The target is a DUF771 domain-containing protein with this sequence: MARGDFFLDKKEICNKLCISPEFFDLHFKKDPRLRVIEVKRKRKSWWETEKAKSVLTEIMYELSE

The starting antibody Fv, numbered sequentially along each chain, is: VH: QVQLVQSGAEVKKPGASVKVSCKASGYTFTNYTINWVRQATGQGLEWMGWILTRSGLTGYAQKFQGRVTMTRNTSISTAYMELSSLRSEDTAVYYCARVKYVKNYIKEIYWGQGTTVTVSS VL: QSVLTQPPSVSAAPGQKVTISCSGSSSNIGDNAVSWYQQLPGTAPKLLIYDNSKRPSGIPDRFSGSKSGTSATLGITGLQTGDEADYYCGTLDESLNYDTVFGGGTKLTVL

The two are predicted to dock like this:
């Protein structure tokens, strides 16, 4: 199985979106649509891949300064 | 000019379902999430859920889970909210809203004009 | 019944100042940003304040917001008769799997 086939962690999300961890923390991590699908364990988080792609894509299109 | 135009008022009997439409214009429909909020006469606002317009993924308020279905048709830039098993306490004005989130807060929101749904025996 | 508690009504004369409180808990106001909405009679709500204290474009600076602990406050100075409306606070509630929750609303009367 390739990395990220079922679940994405923060590192994989940042790689796929071409963003820094700091940018993820600022603009994505706390978005309620992403938090609803977050699976937490201790200090690590995962997001189911297909739902995460939908939510992350939505946030990317919404971003503006 | 962002505009959300909702379908007309509905009168329903208890046990029926209602489906309210929300047609968007003035922006790229698939770039923004649509939320649904209702308000009973003389009462406060009650959030019902959201739909990601690009994918169709939904998140429903726990109160409405099992009774609400939100859908959309991207070819006509229209979102829908359907509420089943109607009761008299579902009598309210139903709003769609285009919401822009930043971090964990709403930065912008554009509301439809509202759709009155009356449930009476 | 509302997750967030607001007074049912407030009143003051034109030109005066009022505050509207919004009381919650650690799972909502404590950890999440607060928004405020104005609803004029017969209209949809309008966003007045977001991220606790920021104003959208077009909202005058006589509207202000603040948050302390598990409570938030909307301030309105220089009251005008056109400010007569219902005012709602809103935020996320982590105990409700990040549902949006609103206060019960406060009716402002300008006398």
């Amino acid at each position: 199985m390739a990395r990220g086939d079922f679940f994405l962690d923060k590192k994989e999300i940042c790689n796929k979106l071409c963003i820094s961890p700091e940018f993820f923390d600022l603009h994505f991590k706390k978005d309620p649509r992403l938090r609803v699908i977050e699976v937490k364990r201790k200090r690590k988080s995962w997001w189911e891949t297909e739902k995460a792609k939908s939510v992350l894509t939505e946030i990317m299109y919404e971003l503006s300064e | 000019q962002v505009q959300l135009v909702q379908s007309g008022a509905e009168v329903k009997k208890p046990g029926a379902s209602v489906k309210v439409s929300c047609k968007a214009s003035g922006y790229t429909f698939t770039n923004y999430t649509i939320n649904w909020v209702r308000q009973a006469t003389g009462q406060g606002l009650e959030w019902m859920g959201w739909i990601l317009t690009r994918s169709g993924l939904t998140g429903y308020a726990q109160k409405f889970q099992g009774r609400v279905t939100m859908t959309r048709n991207t070819s006509i830039s229209t979102a829908y909210m359907e509420l089943s098993s109607l009761r008299s306490e579902d009598t309210a004005v139903y709003y769609c809203a285009r919401v822009k989130y930043v971090k964990n807060y709403i930065k912008e929101i554009y509301w439809g004009q509202g759709t009155t749904v009356t449930v009476s025996s | 019944q509302s997750v967030l508690t607001q007074p049912p009504s407030v009143s003051a004369a034109p030109g005066q100042k009022v505050t509207i409180s919004c009381s919650g808990s650690s799972s909502n106001i404590g950890d999440n940003a607060v928004s405020w909405y104005q609803q004029l009679p017969g209209t949809a709500p309008k966003l007045l304040i977001y991220d606790n204290s920021k104003r959208p474009s077009g909202i005058p600076d006589r509207f202000s917001g603040s948050k302390s602990g598990t409570s938030a406050t909307l301030g309105i100075t220089g009251l005008q008769t056109g400010d007569e409306a219902d005012y709602y606070c809103g935020t996320l509630d982590e105990s409700l799997n990040y549902d949006t929750v609103f206060g019960g609303g406060t009716k402002l009367t300008v006398l």

All structures here are computer models, and the effects on binding are predicted from them rather than measured.

Trial 1 changes heavy asparagine 31 to tyrosine, and the design ranks about level with the start. Both side chains lie against target Tyr61, and the larger ring also reaches target Glu65. That extra reach brings no evident benefit, so the start remains the working design.

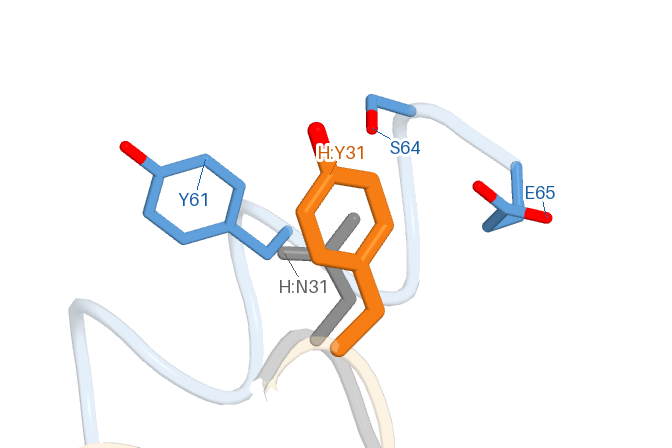
Heavy asparagine 31 (gray) to tyrosine (orange), with target Tyr61, Ser64 and Glu65 in blue. In every panel, a dashed line is a polar contact in that particular model; a bond that most other predictions lack is treated as absent in the text.

Trial 2 combines heavy arginine 54 to lysine with light tyrosine 98 to leucine, and comes out far behind in the prediction. In CDR-H2, the arginine rests on target Tyr61, whereas lysine, lacking the flat guanidinium group, finds no lasting partner. In CDR-L3, leucine keeps target Arg35 but trades Val36 for Lys30 and Pro32. New hydrogen bonds elsewhere do not compensate. Either mutation could be responsible, and both are dropped.

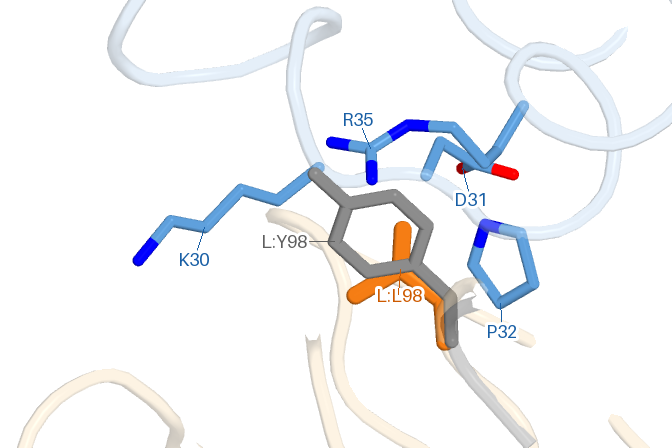
Light tyrosine 98 to leucine, with the old binder overlaid on the new pose, beside target Lys30, Asp31, Pro32 and Arg35.

In trial 3, heavy lysine 100 to arginine has a neutral predicted effect. This CDR-H3 lysine only grazes target Glu62, while arginine settles against target Glu65. Neither forms a salt bridge, which may be why the two cations perform alike. Lysine stays.

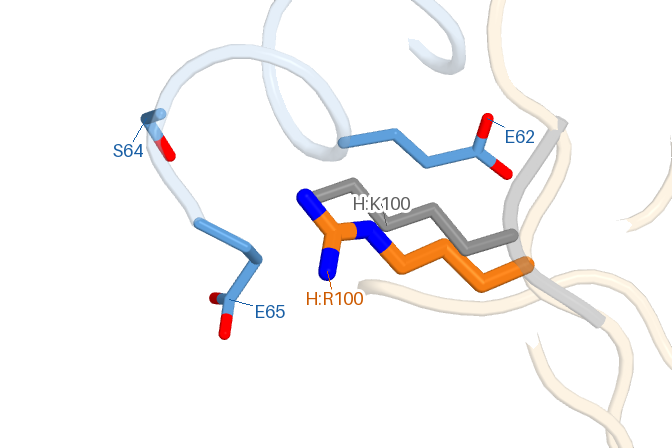
Heavy lysine 100 to arginine, near target Glu62, Ser64 and Glu65.

Trial 4, heavy leucine 52 to alanine, ranks lower. The CDR-H2 leucine covers Ser54, Val55 and Glu58 on a target helix. With only a methyl group there, the pose shifts, alanine meets target Arg33 instead, and heavy Thr33 loses its hydrogen bonds to target Arg33 and Glu58. Leucine's bulk probably holds that network in register, and it is retained.

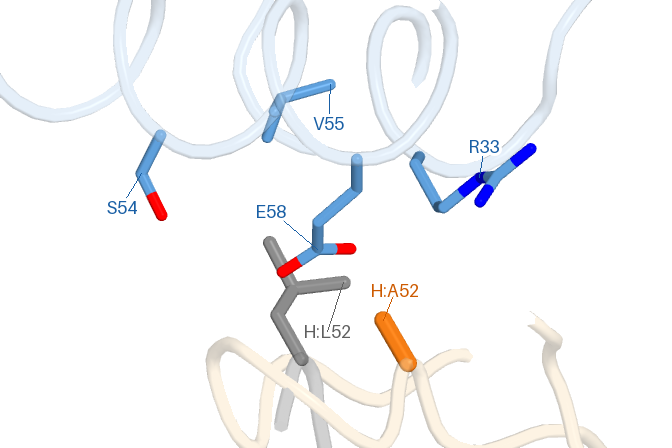
Heavy leucine 52 to alanine, with target Arg33, Ser54, Val55 and Glu58.

Trial 5 takes heavy lysine 103 to threonine and leaves the ranking essentially unchanged. The CDR-H3 lysine leans on target Leu26 and shares a backbone hydrogen bond with target Asp31, while threonine merely skims that region. Those contacts appear dispensable, but the mutation is not adopted.

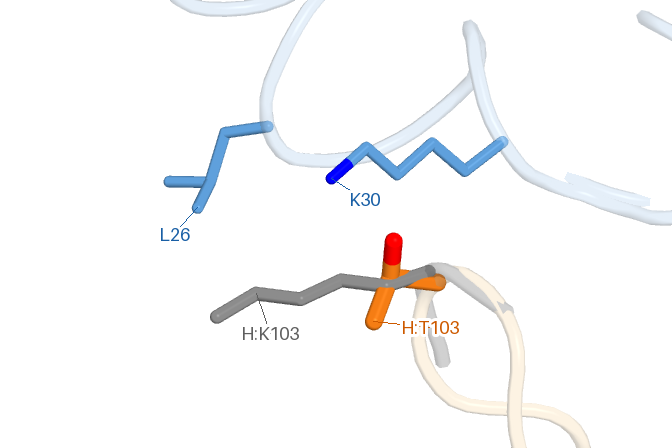
Heavy lysine 103 to threonine, beside target Leu26 and Lys30.

With light asparagine 32 to glutamate, trial 6 is predicted to bind better. The CDR-L1 asparagine hardly reaches target Arg35. Glutamate is one carbon longer and negatively charged, and it forms a salt bridge with that arginine, the likely source of the gain. This becomes the working design.

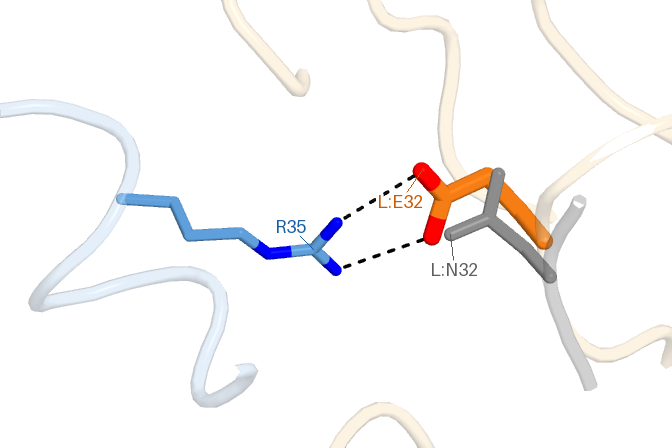
Light asparagine 32 to glutamate, with target Arg35.

Trial 7 changes light glutamate 32 to histidine, and the modelled interface deteriorates. Histidine is mostly uncharged at neutral pH and makes no consistent target contact here. Light Tyr98 picks up a hydrogen bond to target Arg35, but that apparently cannot replace the salt bridge. Glutamate stays.

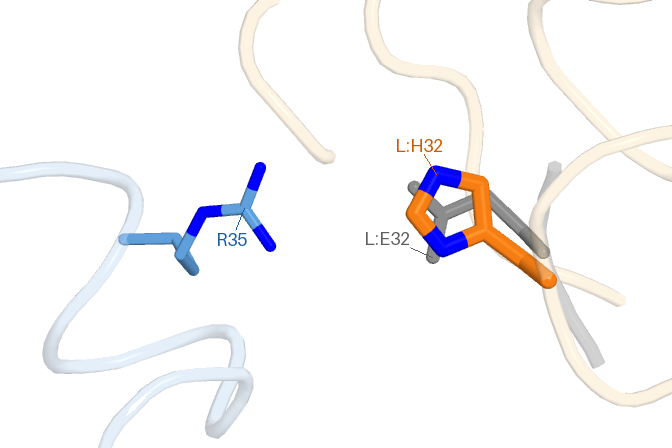
Light glutamate 32 to histidine, with target Arg35.

For trial 8, heavy leucine 52 to asparagine, the predicted effect is strongly negative. In the working design, leucine nestles among target Arg33, Ser54, Val55 and Glu58. Asparagine hydrogen-bonds to Glu58 and the Ser54 backbone but gives up Arg33 and Val55, while heavy Ser55 and Leu57 come away from target Ser54. Since the two side chains are similar in size, nonpolar packing seems worth more here than added hydrogen bonds. Leucine is kept.

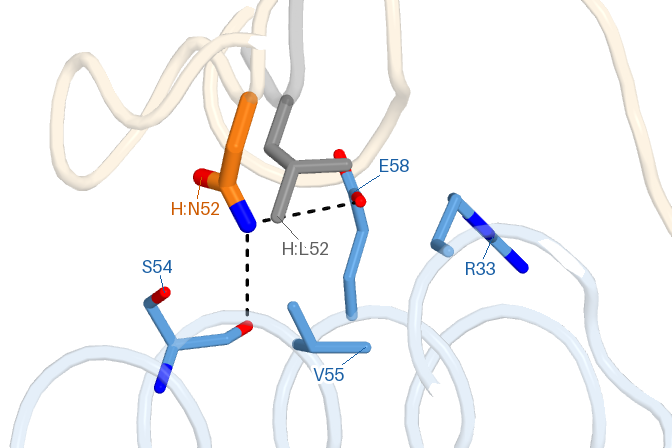
Heavy leucine 52 to asparagine, among target Arg33, Ser54, Val55 and Glu58.

Trial 9, light glutamate 32 to tyrosine, ranks far lower and is discarded. The ring only brushes target Lys30 and Arg35, and the salt bridge is gone. Heavy-chain contacts also rearrange, with heavy Ser55 leaving target Ser54. Losing the charge probably explains part of the drop, and accommodating a bulky ring may add to it.

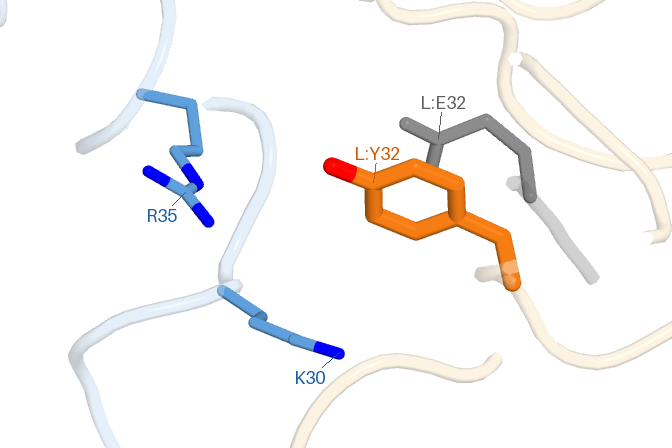
Light glutamate 32 to tyrosine, near target Lys30 and Arg35.

Trial 10 pairs light leucine 92 to glutamine with light asparagine 97 to phenylalanine, and is predicted to bind worse. Both sit in CDR-L3. Glutamine largely loses leucine's nonpolar contact with target Pro32, while phenylalanine, like asparagine, scarcely meets target Val36. The lost proline contact is a plausible cause, though the pair cannot be separated. Neither is kept.

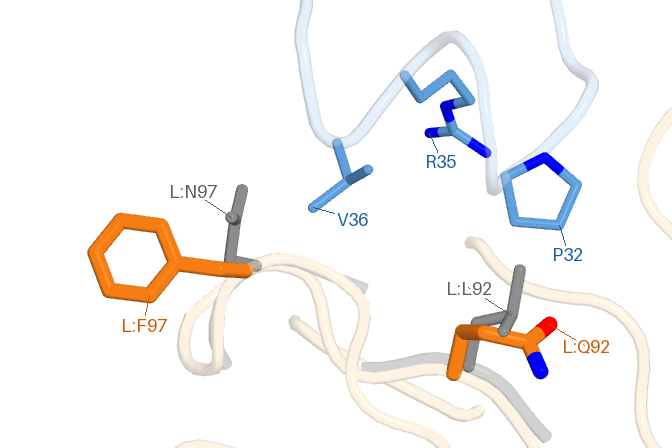
Light leucine 92 to glutamine and light asparagine 97 to phenylalanine, with target Pro32, Arg35 and Val36.

In trial 11, heavy tyrosine 101 to histidine makes little difference to the prediction. Either ring lies against target Pro32 and Arg33, suggesting that a smaller aromatic suffices at this CDR-H3 position. New hydrogen bonds, from the histidine backbone to target Glu62 and from heavy Lys100 to the target Glu65 backbone, yield no net gain. Tyrosine remains.

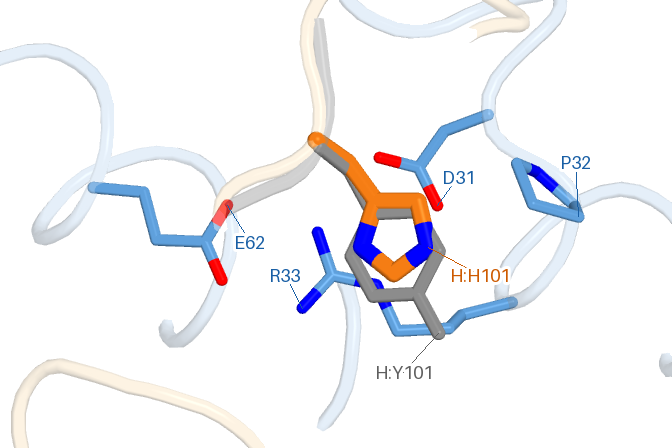
Heavy tyrosine 101 to histidine, with target Asp31, Pro32, Arg33 and Glu62.

Trial 12, heavy valine 102 to phenylalanine, comes out ahead in the prediction. The short CDR-H3 valine has no regular partner, but phenylalanine reaches target His27. Elsewhere, heavy Tyr32 gains contact with target Glu62, heavy Thr33 with target Arg33, and the heavy Thr53 backbone with target Glu58. The ring probably covers unused surface and helps seat the neighboring loops. It joins the working design.

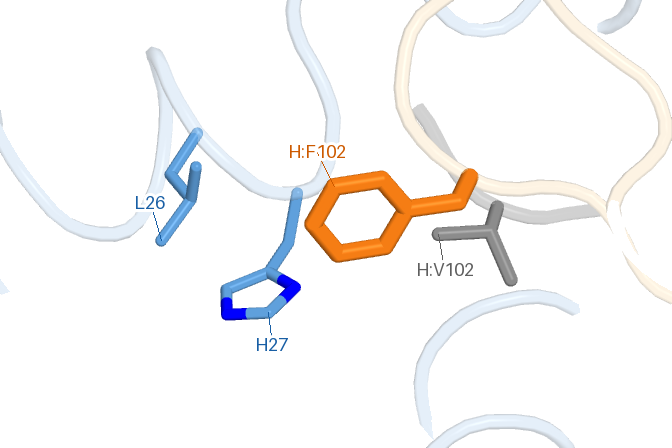
Heavy valine 102 to phenylalanine, beside target Leu26 and His27.

Trial 13 combines heavy tyrosine 32 to phenylalanine with heavy leucine 57 to methionine, and the modelled interface improves. The CDR-H1 ring touches target Glu62 and Glu65 with or without its hydroxyl. In CDR-H2, flexible methionine keeps target Lys51 and Ser54 and adds Val55. Light Asn97 also gains a hydrogen bond to the target Val36 backbone. Fuller packing on the helix may help, but neither mutation can be credited alone. Both are carried forward.

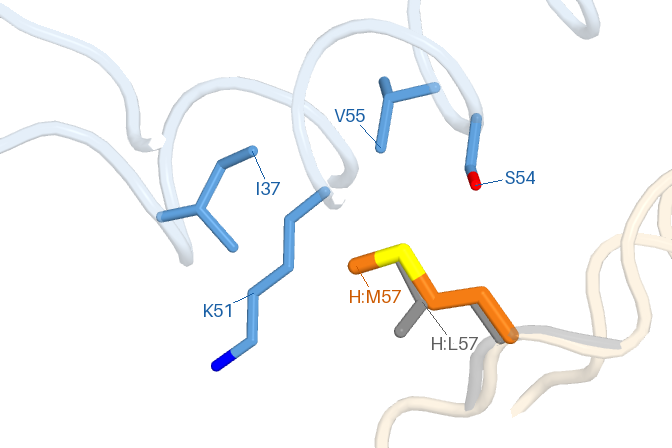
Heavy leucine 57 to methionine, with target Ile37, Lys51, Ser54 and Val55.

Trial 14, light tyrosine 98 to aspartate, roughly ties with the working design. Ring packing against target Arg35 gives way to a salt bridge, while light Asn97 loses its hold on target Val36. The gains and losses may cancel, and tyrosine stays.

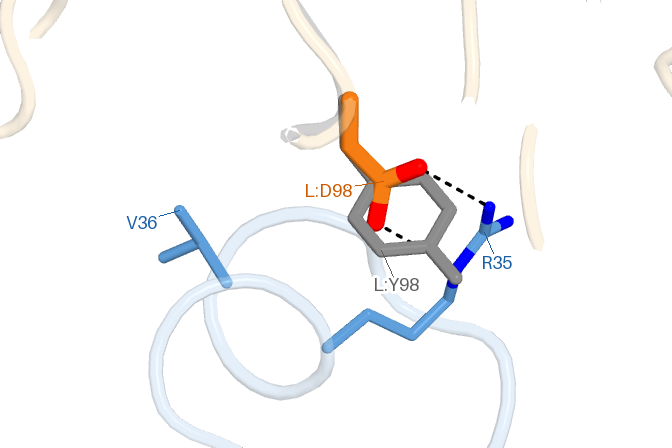
Light tyrosine 98 to aspartate, near target Arg35 and Val36.

Trial 15 changes heavy valine 99 to alanine, with no appreciable predicted effect. Both CDR-H3 residues make only glancing contact with target Glu62, so trimming the side chain seems to remove little from the interface. Valine is retained.

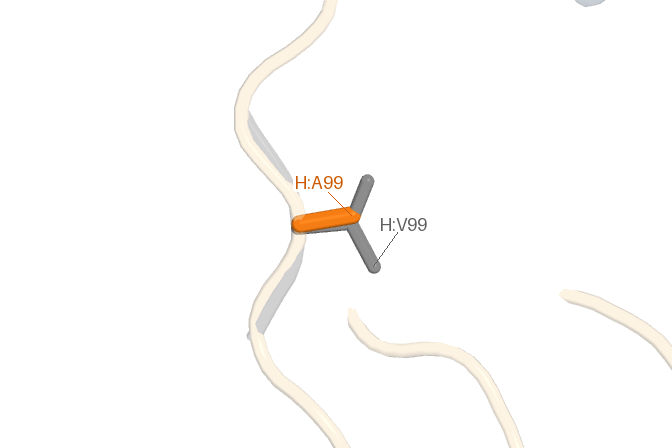
Heavy valine 99 to alanine, with no target residue close enough to draw.

Trial 16 joins heavy leucine 52 to tyrosine with heavy tyrosine 101 to arginine, and ranks lower. The new tyrosine keeps target Arg33, Val55 and Glu58 but loses Ser54, and neighboring CDR-H2 contacts loosen. The arginine still touches target Pro32 but puts a positive charge beside target Arg33, where the ring used to rest. Poor fit, repulsion or both could be responsible, and the pair is dropped.

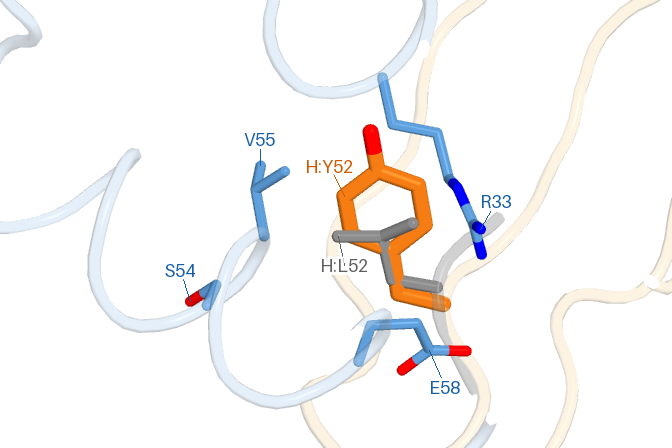
Heavy leucine 52 to tyrosine, with target Arg33, Ser54, Val55 and Glu58.

The best design overall is that of trial 13, which is predicted to bind far better than the start. It carries light asparagine 32 to glutamate, heavy valine 102 to phenylalanine, heavy tyrosine 32 to phenylalanine and heavy leucine 57 to methionine.

Its sequence is: VH: QVQLVQSGAEVKKPGASVKVSCKASGYTFTNFTINWVRQATGQGLEWMGWILTRSGMTGYAQKFQGRVTMTRNTSISTAYMELSSLRSEDTAVYYCARVKYFKNYIKEIYWGQGTTVTVSS VL: QSVLTQPPSVSAAPGQKVTISCSGSSSNIGDEAVSWYQQLPGTAPKLLIYDNSKRPSGIPDRFSGSKSGTSATLGITGLQTGDEADYYCGTLDESLNYDTVFGGGTKLTVL

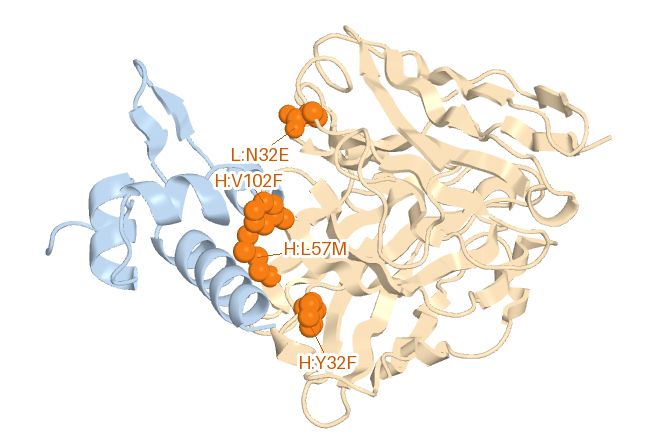
The final complex, with the target pale blue, the binder pale orange and side chains that differ from the start as orange spheres.

Against this target, the predictions favor a medium-sized nonpolar side chain, leucine, at heavy 52, covering target Ser54, Val55 and Glu58 while heavy Thr33 hydrogen-bonds to target Arg33 and Glu58. They also favor glutamate at light 32 to pair with target Arg35, and phenylalanine at heavy 102 to reach the target's Leu26 and His27 patch, where it rests on Leu26 in the final model. Heavy Phe32 and Met57 are favored as a pair. Target Pro32 is covered by light Leu92 and a ring at heavy 101, either tyrosine or histidine.

The predictions argue against a tiny or polar residue at heavy 52 and against giving up the acid at light 32. Less certainly, because the evidence comes from paired mutations, they discourage replacing heavy Arg54 or light Leu92, enlarging heavy 52, or placing a cation beside target Arg33. Heavy 31, 99, 100 and 103 tolerate the mutations tried, but gain nothing from them.